User: The target is a type II toxin-antitoxin system RelE/ParE family toxin from Ignavibacteriales bacterium, possibly just one domain of it.
Target sequence: MKNGYSIFWTDEANYNYDNIIIYLDSNWSIKEKSDFVKRLEKRLEVIKQFPEIFPKSFLSPNTHRAVLTEQITIYYSIENQIIKILSLFDVRQDPEKLKIQ
The starting binder is a nanobody.
Starting sequence: EVQLVESGGGLVQAGGFLRLSCELRGSTFSKYGMAWFRQAPGKEREFVAGMGKTPKYEEFVKGRFTISRDNAKSTVYLQMSSLKPEDTAIYFCARMLRLSLSFSTVFVNYWGRGTQVTVSS

Backbone model:
Amino acid sequence: MKNGYSIFWTDEANYNYDNIIIYLDSNWSIKEKSDFVKRLEKRLEVIKQFPEIFPKSFLSPNTHRAVLTEQITIYYSIENQIIKILSLFDVRQDPEKLKIQ
Amino acid sequence: EVQLVESGGGLVQAGGFLRLSCELRGSTFSKYGMAWFRQAPGKEREFVAGMGKTPKYEEFVKGRFTISRDNAKSTVYLQMSSLKPEDTAIYFCARMLRLSLSFSTVFVNYWGRGTQVTVSS
């Protein structure tokens, strides 16, 4: 099957996304929000098409990390044909706050 | 628990009408784009119609389907008319990530269970 992968957003990743949008709303223009969302879409399409393209994370088995911006890294896992977006992690935070479930 | 509950599917003859409904339970509705996707057997799930700020339609349904929403009821609707056998599919309700710029499936953060629409010739 050629493009059989689907994207699933965990509750943690949804929470991370909402917080990023709130931050951008409070501190930046609509252009910066739009640019972030465009970048995210493009990165997720690459992950969907080529799930193994980004390096594995040392923090957990079967977890990959894809840098999105200087501050935000996407952590995801692959199970069957589901790509689980585990976290959109702000790399300025303490690494121990990274939740991969 | 966040749930999307579709209803309104069924069997109709070609040229017929159906109205699909989808209620979001357990979460905020009004700030999110909502969309309908469909999946025929052996095919990939495809976008049908979405409602962010304004409605957007896949070309093959334009003029036949109308999407609308009622924020007070946390419900999105798909009014389907002039139905054709090729419209036969499972129709899925989707809530989009806040501020998504497109109706790409990568931006769907909650899916409904789907409702079957079957159009006989």
Residues are numbered sequentially along each chain as shown. Every structure and every binding outcome here is inferred by computation; none has been measured. First, L97G with S104T, both in the binder's CDR3. Which way does binding go?

Expert: Binding is predicted to deteriorate, so the start remains the best design so far. L97 lies against the target's W9 and Y17, while G97 only grazes Y17. T104 keeps the hydrogen bond S104 makes to the target's E45 and also rests on E41. Elsewhere, the binder's E44 gains a salt bridge to the target's K48, but T105 loses its hydrogen bond there. A likely reason for the fall is that glycine has no side chain to cover W9, though the two substitutions are not separated.

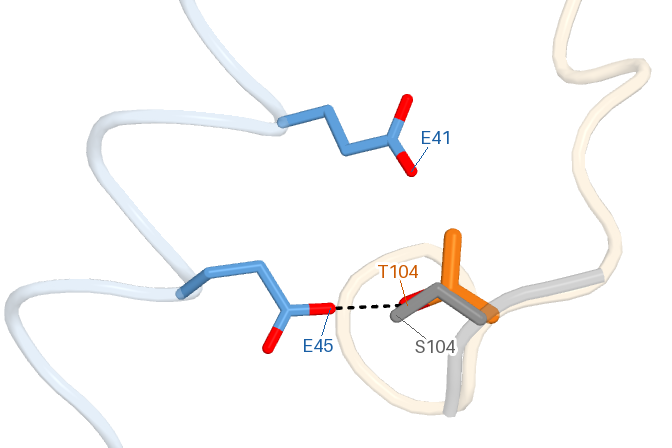
S104T in close-up, with the old side chain in gray, the new one in orange and the target's E41 and E45 in blue. The close-ups each come from a single predicted structure, whose polar contacts are dashed; a bond that most other predictions lack is treated as absent in the text.

User: Thinking about L99V and V106Y, again in CDR3. Worth it?

Expert: Probably not; binding is predicted to fall, and neither is kept. L99 touches the target's I21, and V99 loses that contact. V106 sits against I7, L44 and E45, and its backbone hydrogen-bonds to W9. Y106 keeps the backbone bond but trades I7 for E41 and K48. Meanwhile S102 and S104 lose their hydrogen bonds to E41 and E45. Tyrosine is much larger than valine, so crowding is a plausible cause, but the shorter V99 may contribute.

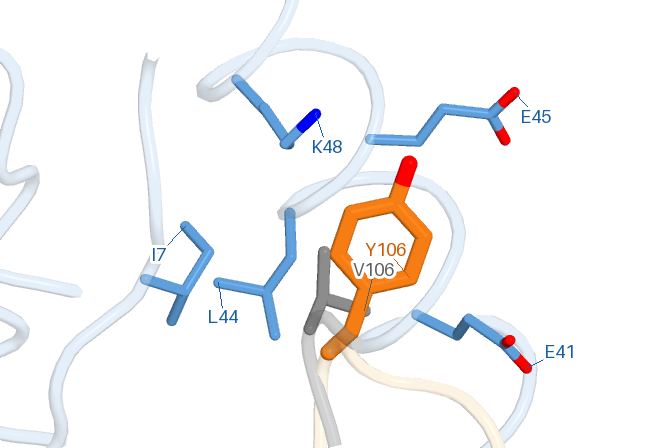
V106Y in close-up, with the target's I7, E41, L44, E45 and K48.

User: Does the variant with Y32T, in CDR1, and S104F, in CDR3, bind more tightly or more loosely than the best design so far?

Expert: Far more loosely, by prediction, so the start still leads. Y32 only brushes the target's D18, and T32 doesn't reach the target reliably. S104 gives up its hydrogen bond to E45, and F104 finds no lasting contact in exchange. The whole binder shifts, and R98 loses its backbone hydrogen bond to Y17. A large aromatic ring that cannot hydrogen-bond seems a poor match for the acidic E45, though Y32T may share the blame.

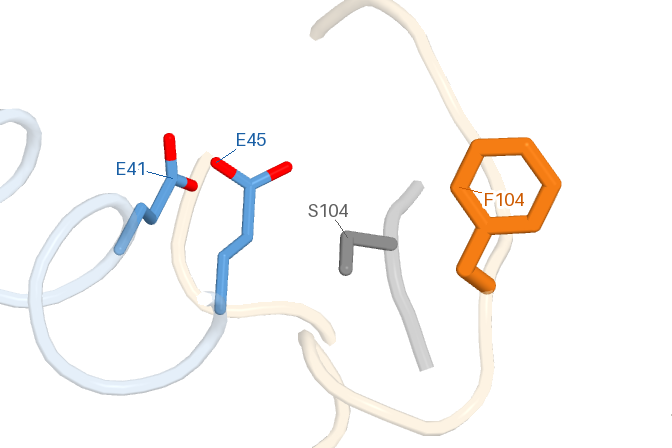
S104F in close-up, with the target's E41 and E45.

User: Next, R98H with L101S, both in CDR3. What is the direction of any change?

Expert: Binding is predicted to improve, and both substitutions carry forward. In the start, R98 reaches the target only through its backbone, at Y17. H98 instead hydrogen-bonds to D18 and rests against it. L101 leaves V37, S34 and K38, and S101 makes no steady contact of its own. Nearby, L97 gains N14, and L99 gains D18 and I22. Histidine is polar and can pair with an acidic residue, which may help, but the gain belongs to the pair.

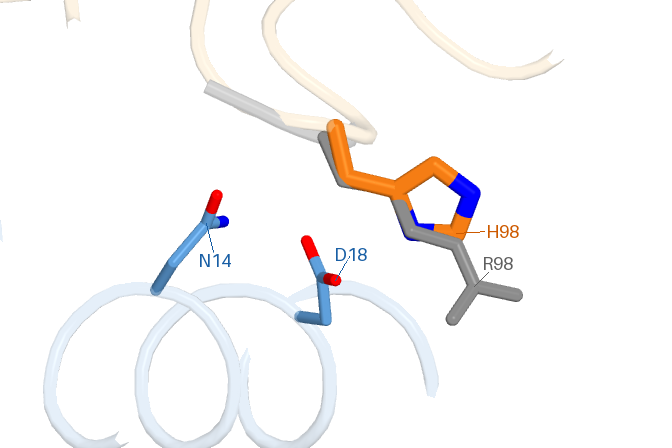
R98H in close-up, with the old binder laid onto the new pose and the target's N14 and D18.

User: So H98 and S101 are now in the best design so far. Would adding S102T and S104V, in the same loop, be worthwhile?

Expert: Probably, yes. A gain in binding is predicted, and both are kept. S102 grazes V37 and E41, while T102 grazes only V37. S104, which now hydrogen-bonds to E41 and lies against it, becomes V104, which keeps the packing but not the hydrogen bond. F107 also picks up L44. Threonine and valine each bring a little more nonpolar surface than serine, which may help, but the contacts change too little to explain the gain fully.

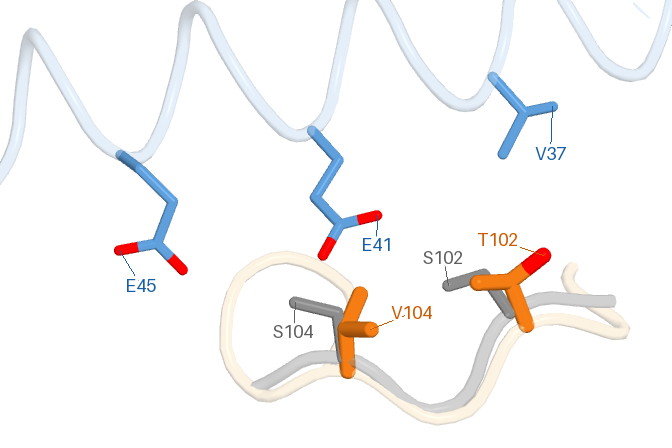
S102T and S104V in close-up, with the target's V37, E41 and E45.

User: With T102 and V104 in place, take L99P and Y110R in CDR3. Tighter or looser?

Expert: Neither; the variant is predicted to bind about as well, and the best design so far is unchanged. L99 has a backbone hydrogen bond to D18 and packs against D18 and I22, all of which P99 loses. Y110 rests on F8. R110 does too, while adding a salt bridge to D11 and a hydrogen bond to the backbone of W9. Arginine's positive charge suits D11, and that gain may offset the losses at 99 and H98's lost hydrogen bond to D18.

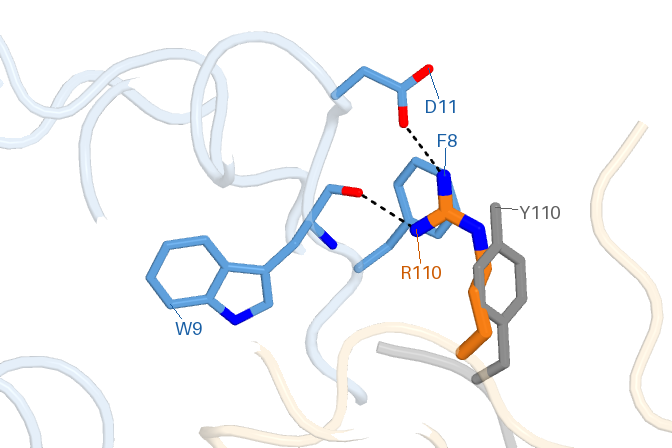
Y110R in close-up, with the target's F8, W9 and D11.

User: What about S100G and V106L, still in CDR3? Which way does binding move?

Expert: It is predicted to weaken, so neither is adopted. S100 only grazes Y17, and G100 loses even that. V106 touches I7, E41, L44 and E45; L106 keeps all but I7, along with the backbone hydrogen bond to W9. The larger disturbance is at L99, which lets go of both D18 and I22. Leucine's extra size at 106 may push the loop out of place, but S100G could be responsible instead.

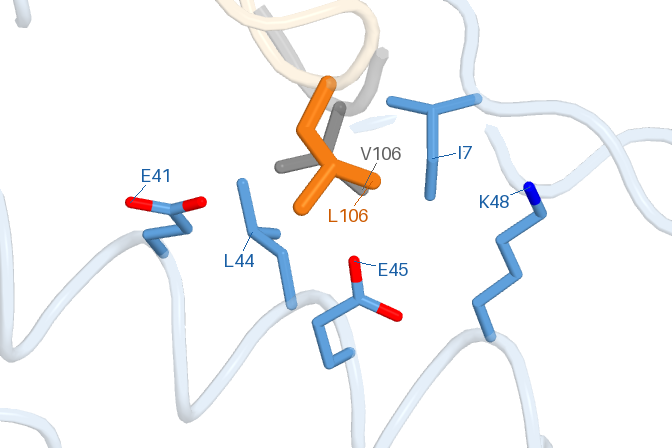
V106L in close-up, with the target's I7, E41, L44, E45 and K48.

User: Thinking about L97I together with F107M. Worth trying?

Expert: Probably not; a large loss of binding is predicted, and the best design so far stays. L97 covers W9, N14 and Y17. I97 keeps W9 and Y17, and adds a backbone hydrogen bond to Y17. F107 spans W9, V37, L40, E41 and L44, whereas M107 holds only E41. The binder shifts, and H98 and L99 lose their hydrogen bonds to D18. Methionine lacks phenylalanine's broad aromatic face, which probably matters on this largely nonpolar patch.

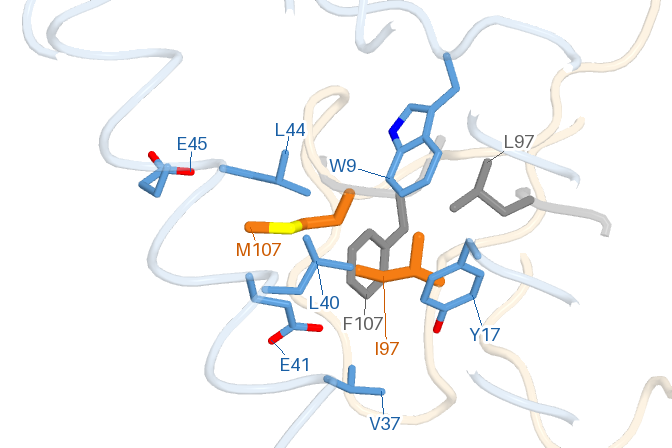
L97I and F107M in close-up, with the target's W9, Y17, V37, L40, E41, L44 and E45.

User: Does the variant with V104R and V108D bind more tightly or more loosely than the best design so far?

Expert: Much more loosely, as modelled, and neither substitution is kept. V104 packs on E41, and V108 grazes I7 and W9. With R104 and D108, the model settles on no reliable placement, so there are no new contacts to interpret. On charge alone, arginine might look attractive beside E41, yet that brings no predicted benefit here. Aspartate's charge near nonpolar I7 and W9 is one possible problem.

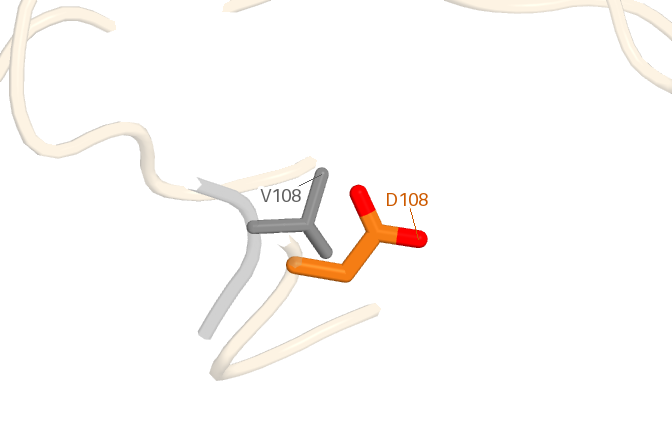
V108D in close-up, where no target residue is close enough to be drawn.

User: L99Y and S100R, neighbours in CDR3: what direction is expected?

Expert: Binding is predicted to deteriorate sharply, leaving the best design so far in place. Y99 keeps none of L99's contacts with D18 and I22, and R100 loses S100's light touch on Y17. Both new side chains are much larger than the old ones, so lack of room is a reasonable inference. Which of them does more harm cannot be told.

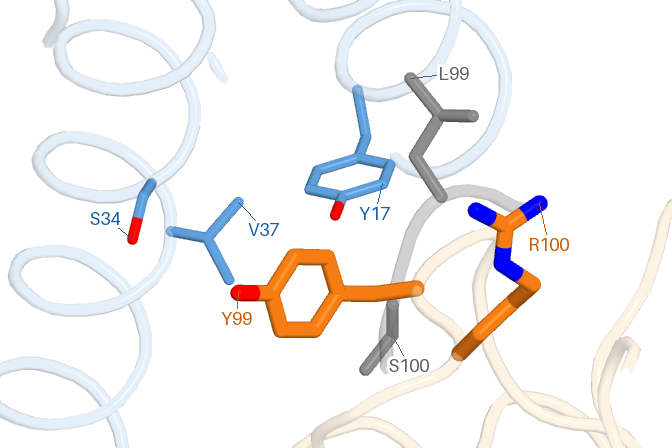
L99Y and S100R in close-up, with the old binder laid onto the new pose and the target's Y17, S34 and V37.

User: Try a different aromatic at 99, then: L99F, with V108I. Worth it?

Expert: Not for binding; no real change is predicted, so neither is carried forward. F99 makes no steady contact where L99 holds D18 and I22. I108 still grazes W9 but no longer I7. The binder sits differently on the target, so the comparison is no longer like for like, and the listed contacts don't show why the ranking holds.

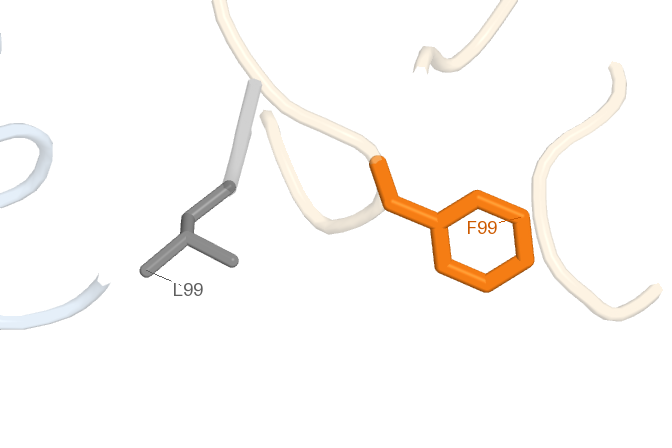
L99F in close-up, with the old binder laid onto the new pose and no target residue close enough to be drawn.

User: And V106L again, this time with V108Y?

Expert: Much looser binding is predicted, and the best design so far stands. L106 now loses everything V106 has: I7, E41, L44, E45 and the backbone bond to W9. Y108 merely grazes W9. The binder shifts, and H98 and L99 both release D18. Tyrosine's bulk at 108 may be what displaces the loop, since L106 keeps most of its contacts when paired with S100G.

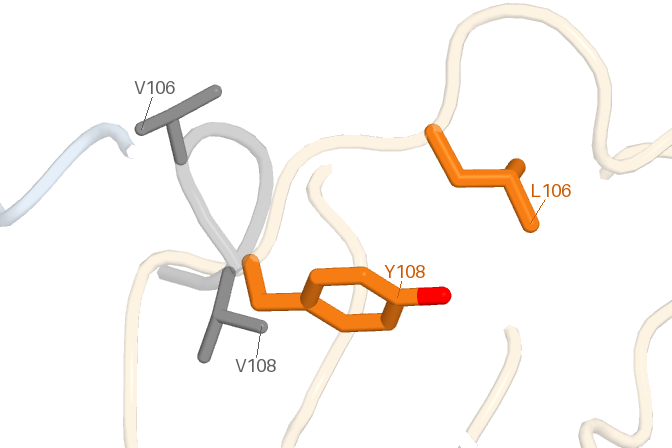
V106L and V108Y in close-up, with the old binder laid onto the new pose and no target residue close enough to be drawn.

User: Now L99T with S100M. Which way?

Expert: Binding is predicted to weaken, and neither is kept. T99 has no steady contact, so L99's backbone hydrogen bond to D18 and its packing on D18 and I22 disappear. M100 grazes Y17 much as S100 does. Threonine is polar enough to suit D18 in principle, but here it doesn't reach it. The larger methionine next door may be interfering.

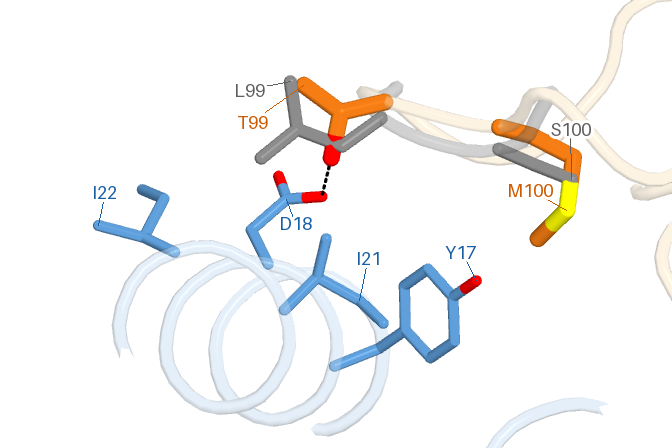
L99T and S100M in close-up, with the target's Y17, D18, I21 and I22.

User: Would L97I with V106T be a better pairing?

Expert: Probably not; a fall in binding is predicted, so L97 and V106 remain. I97 still covers W9 and Y17, and its backbone hydrogen-bonds to N14. T106 keeps I7, L44 and the backbone bond to W9 but loses E41 and E45. H98 and L99 also lose D18. Threonine is more polar than valine, which may suit I7 and L44 less well, though L97I is also present.

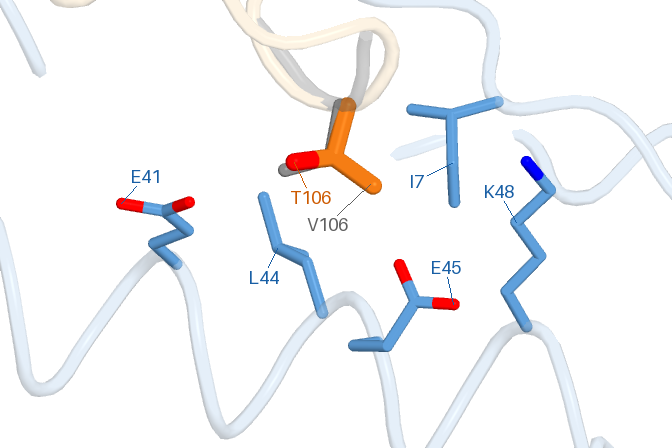
V106T in close-up, with the target's I7, E41, L44, E45 and K48.

User: Position 99 is close to D18, so consider a positive charge: L99K, with V108Y. Tighter or looser?

Expert: Far looser, according to the prediction, and the best design so far is unchanged. L99 holds D18 and I22 and V108 grazes I7 and W9, but the model finds no trustworthy placement for the new pair. Opposite charge alone evidently doesn't guarantee a K99–D18 contact. Y108 may be at fault, as its bulk also accompanies a large predicted loss beside V106L.

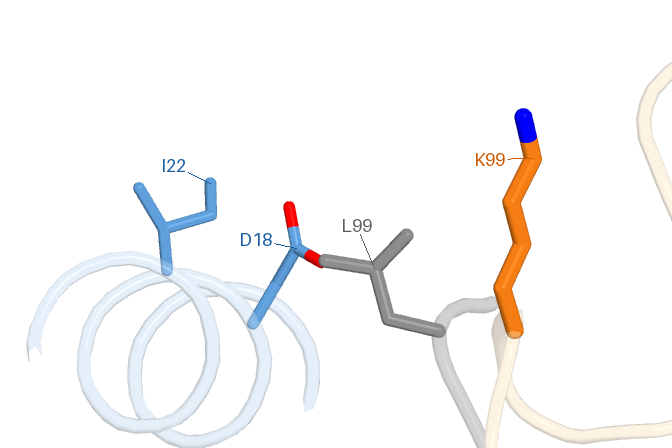
L99K in close-up, with the target's D18 and I22.

User: Then keep L99K but pair it with H98G. What happens?

Expert: Binding is again predicted to deteriorate, and neither is adopted. K99 makes no steady contact, so the D18 and I22 contacts of L99 are gone. H98 hydrogen-bonds to D18 and packs on it, while G98 only grazes D18 and N14. Without a side chain, glycine cannot replace that polar contact, a likely part of the loss.

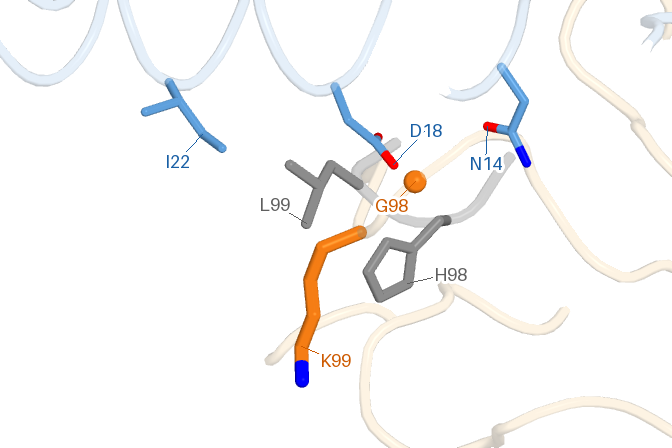
H98G and L99K in close-up, with the target's N14, D18 and I22.

User: Last pair at these positions: H98R with L99S. Worth it?

Expert: Probably, yes. A gain in binding is predicted, and both are kept. R98 forms a salt bridge with D18, packs on it, and makes a backbone hydrogen bond to N14. S99 hydrogen-bonds to D18 and touches D18 and I21, giving up I22. Y32 and N109 also gain hydrogen bonds to N14. Arginine's positive charge suits the acidic D18, which plausibly helps, but S99 arrives with it.

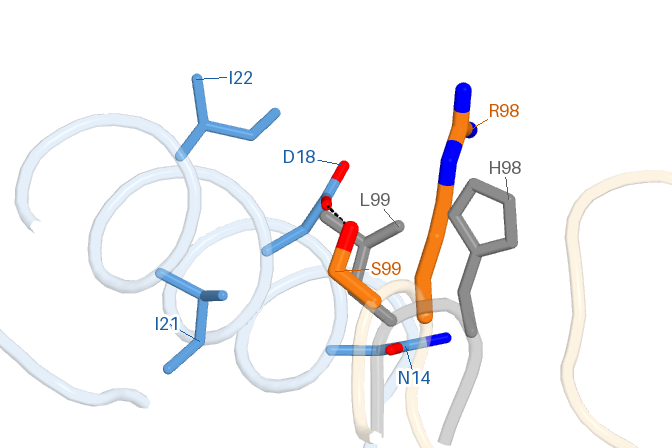
H98R and L99S in close-up, with the target's N14, D18, I21 and I22.

User: Which design finishes best?

Expert: This last one, predicted to bind far better than the start. It differs from the start by L99S, L101S, S102T and S104V; position 98 is arginine again, now engaging D18 through its side chain.
Final sequence: EVQLVESGGGLVQAGGFLRLSCELRGSTFSKYGMAWFRQAPGKEREFVAGMGKTPKYEEFVKGRFTISRDNAKSTVYLQMSSLKPEDTAIYFCARMLRSSSTFVTVFVNYWGRGTQVTVSS

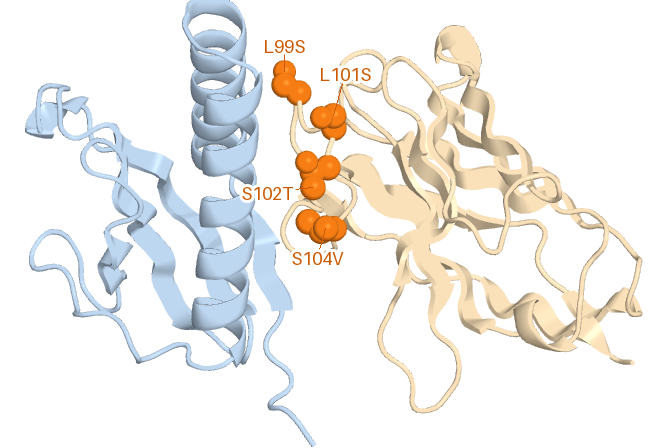
The whole final complex, with the target in pale blue, the binder in pale orange and the side chains that differ from the start as orange spheres.

User: So what does this target want from a binder?

Expert: The predictions favor a CDR3 that combines nonpolar cover with a polar grip on D18. Leucine at 97 covers W9, N14 and Y17; both glycine and isoleucine appear only in weaker variants. Valine at 106 serves E41, L44 and E45 while its backbone holds W9, and tyrosine, leucine and threonine there all accompany losses. Phenylalanine at 107 spans V37, L40, E41 and L44, and the one variant with methionine falls far behind.

At 98, the predictions favor a side chain that can pair with D18: histidine and then arginine appear in improved designs, glycine in a weaker one. At 99, serine beside R98 does best. Lysine and tyrosine accompany losses, proline and phenylalanine leave binding about level, and threonine's failure warns against assuming that any small polar residue will do. A small residue at 100 looks sensible, as arginine and methionine come with losses, but so does glycine. At 104, valine against E41 is favored over phenylalanine or arginine. At 108, tyrosine and aspartate are best avoided, while isoleucine seems tolerable. Y32 and N109 are worth keeping for their hydrogen bonds to N14, and Y110 for F8, though arginine at 110 is a possible alternative.

Because every substitution was tried in a pair, these are leanings about single positions, not proofs.